Nanobody recognition of a helical surface on an MmcQ-like protein

A phenylalanine on a helix near the N terminus marks this site on the MmcQ-like protein of Jiulongibacter sediminis. Around it lie aliphatic side chains, several acidic residues and the loop that follows the helix. All structures here are predicted, and each judgment of binding comes from computed evaluation of their interfaces rather than from measurement.

Target sequence: MMTFDEIRTFCLSLENVIEKPHFDRTAFRSKRIFLTHIPETYHINVKLTPKDQDLFSLPNKSVIYPVTNKWGLQGWTTIEFNQLDDETLIQIIETAYQIAST

Starting nanobody: QVQLQESGGGLVQAGGSLRLSCAASGRTDGIAAMAWFRQTPGKEREFVAAIVWRDGETLYADSVKGRLTISRGNAKNTVSLQMNVLKPDDTAVYYCAAIAKVGGRYRRYWGQGTQVTVSS

In silico complex, binder last:
Amino acid sequence: MMTFDEIRTFCLSLENVIEKPHFDRTAFRSKRIFLTHIPETYHINVKLTPKDQDLFSLPNKSVIYPVTNKWGLQGWTTIEFNQLDDETLIQIIETAYQIAST
Amino acid sequence: QVQLQESGGGLVQAGGSLRLSCAASGRTDGIAAMAWFRQTPGKEREFVAAIVWRDGETLYADSVKGRLTISRGNAKNTVSLQMNVLKPDDTAVYYCAAIAKVGGRYRRYWGQGTQVTVSS
């Protein structure tokens, strides 16, 4: 399991990523924002393609699931990162980063 | 595939200082970040500090700001944790961690830990 400090460290280790405030949360951006976090929560939102969202959410829809409304339909995905193994979490974040960098 | 070896732990009086070191070996060319965690018995591991390999940016837990400093060590693929003004609450096993891209995939690697004991 990863804490948010670990998630922040990984995001900042990726090329061309900056952390910036975004409304009521913090956001990580390459060409586009790919990950957001509301302070002191145990979930993040990441931007995936709808196909990747389906693939990653399929094994455990209570831990990985679309954000409600049109944002979820466009690929924004909530991850309960305190309930997910490190390898899967890192893979999902890297996937979101790659999508946002093209 | 990345091995991490901590050193420098020991017994120190409150108010004293200690310097921990961690050396990475194996497939180290993909290291993206290195970090220190600590753990007391019966509790989960707690993030202490991290350093981003590309640009040297550092991150700290609020509980250690101003007292603990992470930096790259003199040796290749080494990080240090300078620990000053130590308190009994700093007593823990300290673990080195790395995130590295190995075989096209990012993975997290852990050391075996080194004990730090701060006596009052």

Numbering is sequential along each chain rather than by an antibody scheme, and mutations always refer to the nanobody. In the starting model, its framework residues Phe37 and Phe47 rest on target Glu6 and Asp5. CDR2 covers the target from Arg8 to Glu15, while CDR3 meets target Phe10 and forms salt bridges with nearby acidic residues. Each candidate is made from, and compared with, the best design so far.

1. R108K is predicted to be neutral. In CDR3, Arg108 forms salt bridges with target Glu6 and Asp86 and a hydrogen bond to the backbone of target Met1. The lysine variant docks differently, with Lys108 against target Leu55, so it says little about lysine at the original site. The starting design is retained.

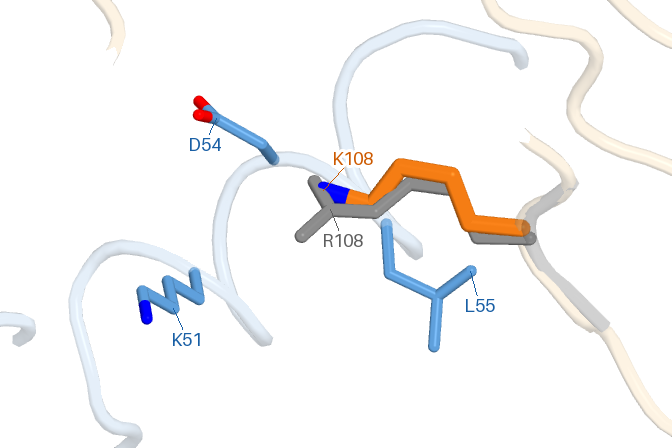
R108K near target Lys51, Asp54 and Leu55, with the earlier binder overlaid on the new pose; in close-ups the old side chain is gray, the new one orange and target residues blue. The close-ups each come from a single predicted structure, whose polar contacts are dashed; some don't hold up in repeat predictions, and the text doesn't count them.

2. E57R/L59Y/Y106F/R107W is predicted to weaken binding and is set aside. In CDR2, Arg57 gains a hydrogen bond to the backbone of target Leu12, but Tyr59 lacks the leucine's contact with target Arg8. In CDR3, Phe106 no longer reaches target Ile90, and Trp107 replaces a salt bridge to target Glu87 with simple packing. These losses may outweigh the gain, though their separate effects are unknown.

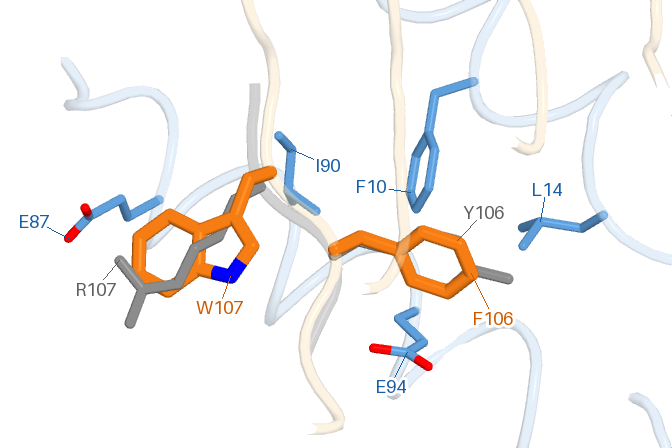
Y106F and R107W with target Phe10, Leu14, Glu87, Ile90 and Glu94.

3. With V52I, the modelled interface improves. This CDR2 side chain keeps its contacts with target Leu12 and Ser13 and now extends to Thr9, which the binder's Leu59 also touches. The extra carbon probably fills space against the helix while preserving the branched shape of valine. The candidate becomes the best design so far.

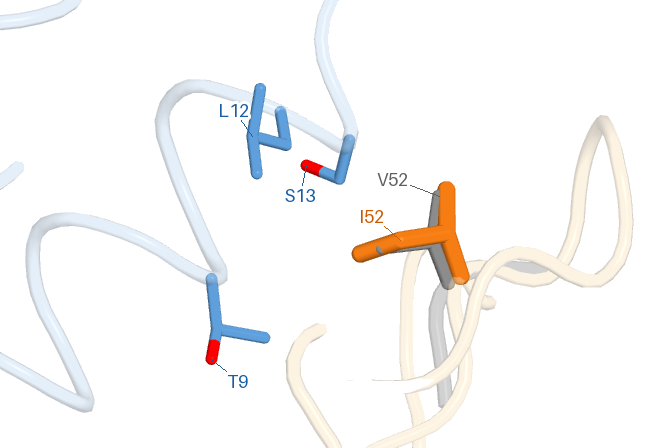
V52I beside target Thr9, Leu12 and Ser13.

4. E57Q/R108K is predicted to bind more tightly, and both mutations are carried forward. Position 57 only grazes target Leu12 in either form. Lys108 gives up the hydrogen bond to target Met1 but keeps both salt bridges and packs against target Asp86 and Ile90. Removing a negative charge near an acidic target may also help. Since R108K alone was neutral, albeit in another pose, neither mutation can take sole credit.

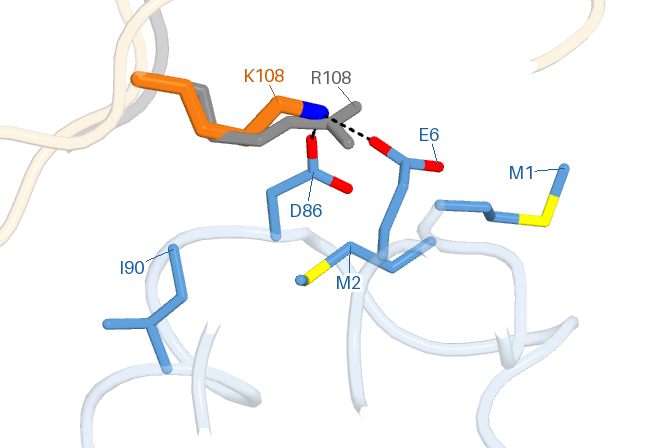
R108K among target Met1, Met2, Glu6, Asp86 and Ile90.

5. I52T/Y106D is predicted to be strongly deleterious and is discarded. No reliable pose emerges, so new contacts cannot be described. Previously, Ile52 lay on the target helix and Tyr106 covered target Phe10, Leu14 and Glu94. Both positions become more polar, and aspartate would plausibly be a poor neighbour for hydrophobic residues and another carboxylate.

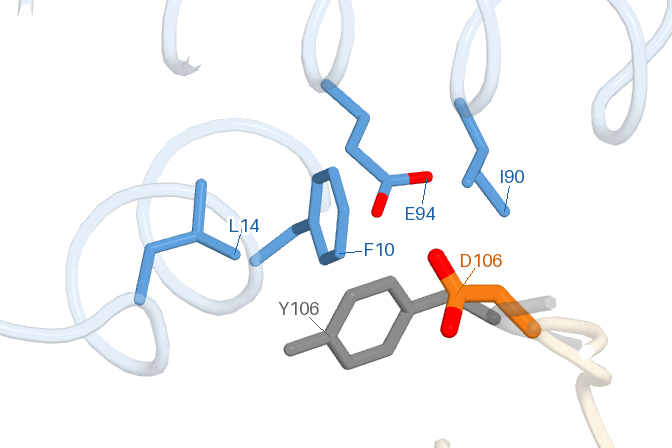
Y106D, overlaid on the earlier design's pose, with target Phe10, Leu14, Ile90 and Glu94.

6. The modelled interface deteriorates sharply with I52V/Q57E/I99L/K108R, which is not kept. This candidate amounts to the starting sequence with leucine at CDR3 position 99. Binder residues 52 and 59 both lose target Thr9, whereas Leu99 still touches Phe10, Arg108 makes the same contacts as lysine, and position 57 remains marginal. Poorer coverage of Thr9 may contribute, but the contacts hardly explain so large a decline.

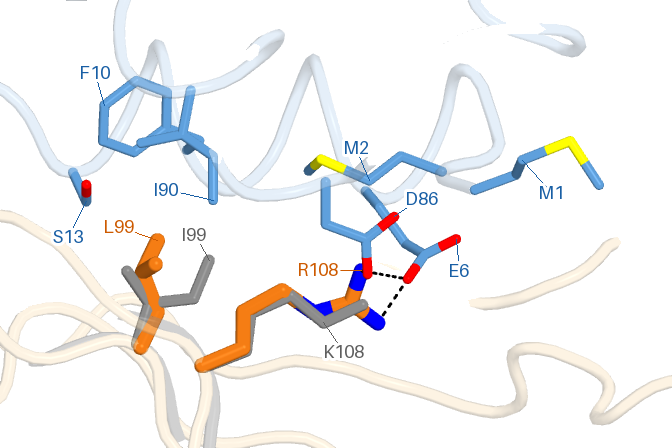
K108R and I99L with target Met2, Glu6, Phe10, Asp86 and Ile90.

7. W53R/R54K/I99F/R105H is predicted to be beneficial and becomes the best design so far. Where Ile99 touched only target Phe10, Phe99 also reaches Met2, Thr9 and Ile90. In CDR2, Lys54 hydrogen bonds to the backbone of target Leu12, Leu14 and Val17, whereas arginine bonded only to Leu14 and lay against Glu15. An ammonium group suits the carbonyls exposed where a helix ends. Arg53 makes no stable contact, and His105 merely brushes target Glu94.

Elsewhere, the binder's Ala32 gains target Ser13 and its Tyr106 backbone bonds to Glu94. The binder's Lys101 loses its salt bridge to Glu94, Leu59 leaves Thr9, and Lys108 leaves Ile90. Positions 54 and 99 are plausible sources of the gain, but neither is isolated.

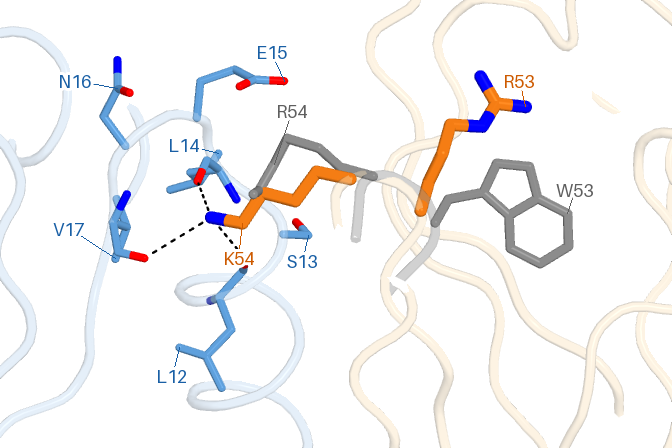
R54K and W53R near the target segment from Leu12 to Val17.

8. A50V/I52F/L59P/Y106F leaves predicted binding essentially unchanged and is not adopted. In CDR2, Val50 and Phe52 keep their predecessors' contacts on the helix, while Pro59 loses target Arg8 and Leu12. Phe106 reproduces the tyrosine's contacts, including the backbone bond, suggesting that the hydroxyl is dispensable here. Phe99 loses target Ile90, and new framework contacts with target Thr3, Asp5 and Tyr42 may offset the losses.

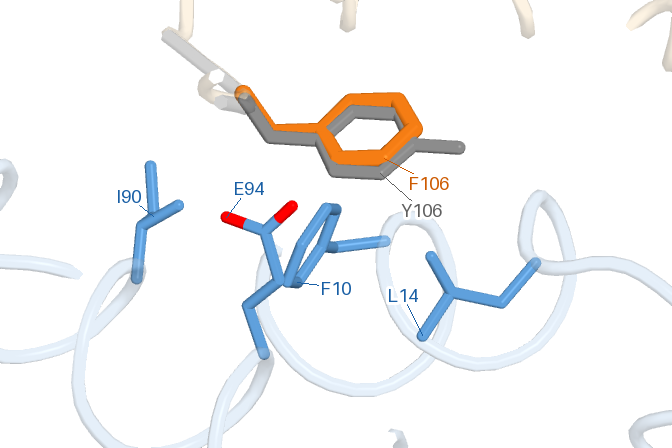
Y106F with target Phe10, Leu14, Ile90 and Glu94.

9. A33Y/Y106L is predicted to bind far more weakly and is rejected. In CDR1, Tyr33 packs on target Thr9 and Phe10, where alanine had only glancing contact with the helix. Leu106 touches target Phe10 and Ile90 but loses Leu14 and Glu94, including the backbone bond. The binder's Ala32, Ile52 and Lys54 also lose contacts, despite small gains elsewhere. Crowding at 33 and loss of the ring at 106 could both contribute.

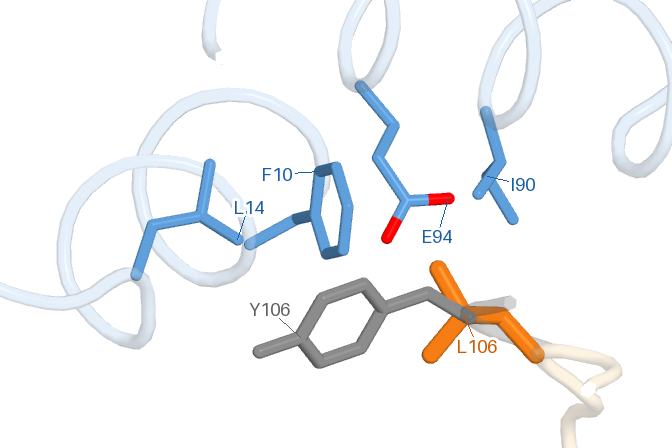
Y106L alongside target Phe10, Leu14, Ile90 and Glu94.

10. For Y106T/K108R, the prediction is a large weakening of binding, and the candidate is dropped. Thr106 hydrogen bonds to target Glu94 and touches Phe10 and Ile90, but does not reach Leu14. Arg108 keeps both salt bridges with less packing on target Asp86, while the binder's Ala32 and Phe99 lose Ser13 and Ile90, respectively. A small polar side chain seems a poor substitute for the ring, although the two mutations are not separated.

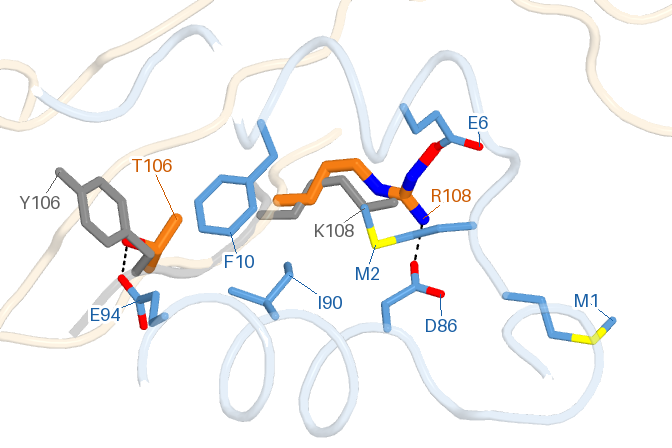
Y106T and K108R with target Glu6, Phe10, Asp86, Ile90 and Glu94.

11. R107P is predicted to be highly deleterious and is not retained. By this stage Arg107 only skims target Ile90, and proline makes no lasting contact. The neighbouring Tyr106, however, loses its backbone hydrogen bond to target Glu94. Proline restricts backbone geometry and probably distorts CDR3, a cost that renewed contact between the binder's Leu59 and target Thr9 does not repay.

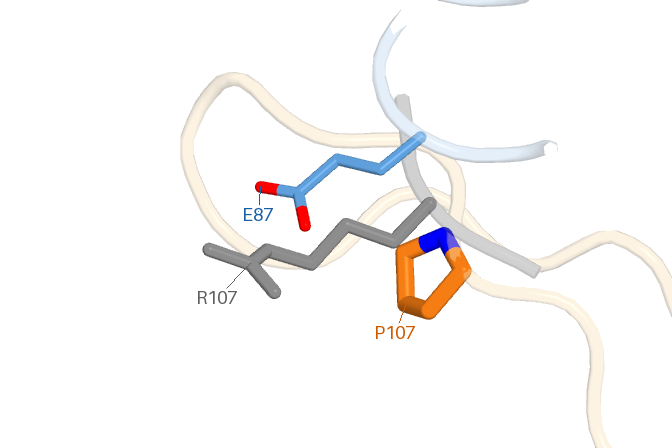
R107P near target Glu87.

12. With A50E/I52L, the modelled interface deteriorates markedly, so neither mutation is kept. Glu50 still lies on target Thr9 but brings a charge to a packed position without forming a salt bridge. Leu52 holds target Leu12 and Ser13 but loses Thr9. The binder's Leu59 and Phe99 lose target Arg8 and Ile90, while its framework gains contacts near the start of the helix. Both the charge and the altered branching may disturb the fit.

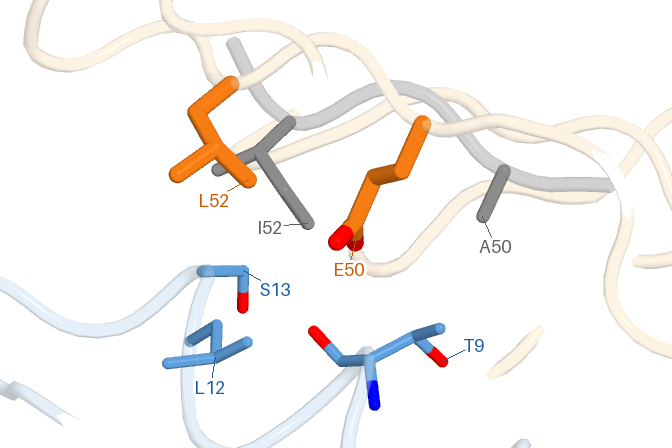
I52L and A50E against target Thr9, Leu12 and Ser13.

13. R107N is predicted to be neutral, and the best design so far stands. Asn107 lightly touches target Glu87 and Ile90, much as arginine touched Ile90. The positive charge thus appears unnecessary, supporting the inference that proline acts through the backbone.

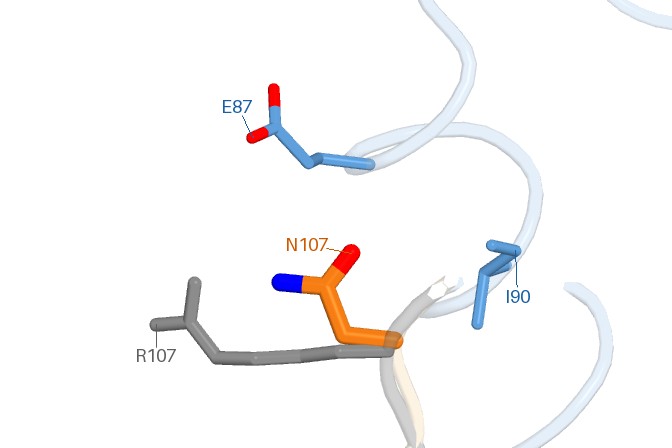
R107N beside target Glu87 and Ile90.

14. A32I/A33T/F99V/Y106L is predicted to weaken binding greatly and is discarded. In CDR1, Ile32 adds contact with target Phe10, while Thr33 stays marginal. Val99 keeps only Phe10 of the residues its predecessor covered, and Leu106 reaches target Ile90 but loses Leu14 and the backbone bond to Glu94. Packing by the binder's Ile52, Leu59 and Lys108 also diminishes. Removing both rings probably leaves the hydrophobic patch underfilled.

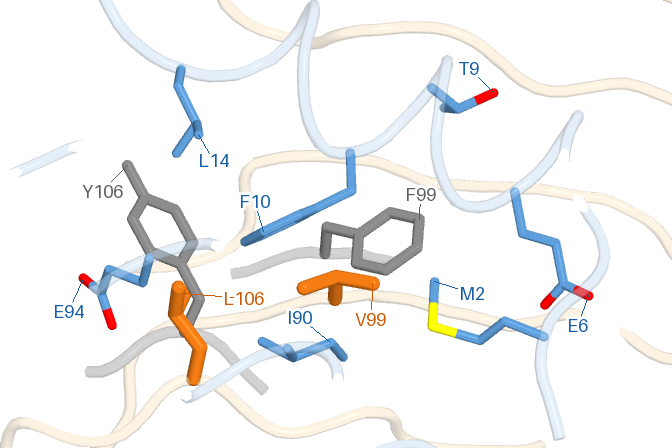
Y106L and F99V with target Met2, Thr9, Phe10, Leu14, Ile90 and Glu94.

15. K54R/F99Y has no appreciable effect on predicted binding and is not taken forward. Arg54 bonds to the backbone of target Ser13 and Leu14 and packs on Glu15, an alternative way to engage the helix end. Tyr99 keeps target Thr9 and Phe10, exchanging Met2 and Ile90 for a hydrogen bond to Glu6. The binder's Leu59 loses target Leu12. Gains and losses appear to balance.

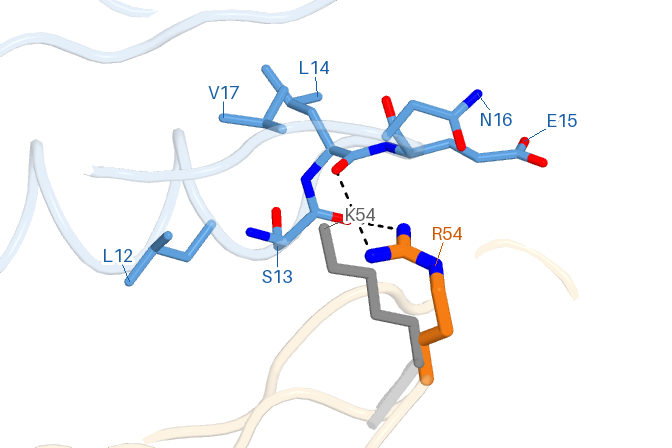
K54R along the target segment from Leu12 to Val17.

16. L59F/F99H is predicted to bind more weakly and is set aside. Phe59 touches target Arg8 and Leu12 just as leucine does. His99 bonds to target Glu6 and keeps Phe10 and Ile90, but loses Met2 and Thr9, while the binder's Lys54 loses its bond to Val17. The smaller, more polar ring may cover this patch less well, though an effect of Phe59 cannot be excluded.

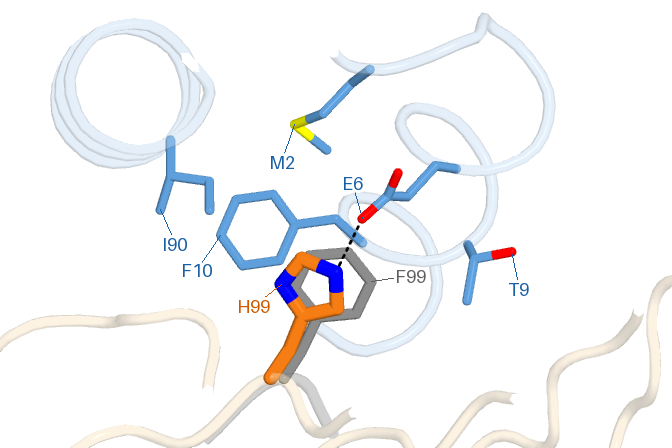
F99H among target Met2, Glu6, Thr9, Phe10 and Ile90.

The best design overall is candidate 7, which carries V52I/W53R/R54K/E57Q/I99F/R105H/R108K. Its interface is modelled with confidence, and it is predicted to bind far more tightly than the starting nanobody.

Final sequence: QVQLQESGGGLVQAGGSLRLSCAASGRTDGIAAMAWFRQTPGKEREFVAAIIRKDGQTLYADSVKGRLTISRGNAKNTVSLQMNVLKPDDTAVYYCAAFAKVGGHYRKYWGQGTQVTVSS

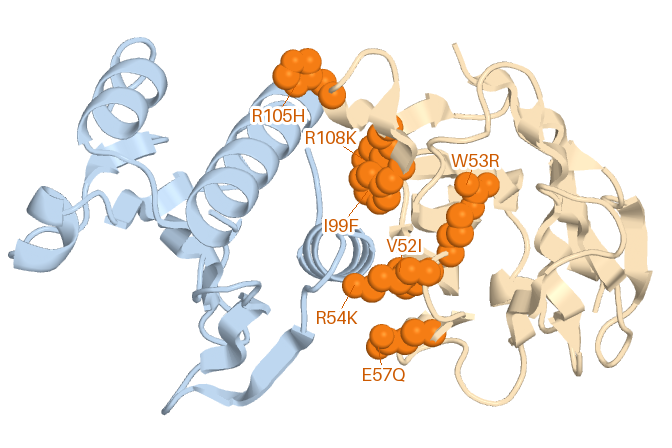
The final complex, with the target pale blue, the binder pale orange and side chains that differ from the start as orange spheres.

The predictions favor phenylalanine or tyrosine at binder positions 99 and 106, packed around target Phe10, with residue 106 also reaching Leu14 and bonding to Glu94 through its backbone. Along the helix, they favor isoleucine at 52, covering target Thr9, Leu12 and Ser13, and a small nonpolar residue at 50. Phenylalanine at 52 is tolerated in combination. Basic residues suit both ends of the site: lysine or arginine at 54 for the backbone at the helix end, and lysine at 108 for target Glu6 and Asp86.

The models argue most directly against proline at binder position 107. On the evidence of combined mutations, they also disfavor nonaromatic residues at 106, smaller side chains at 99, glutamate at 50 and a bulky ring at 33.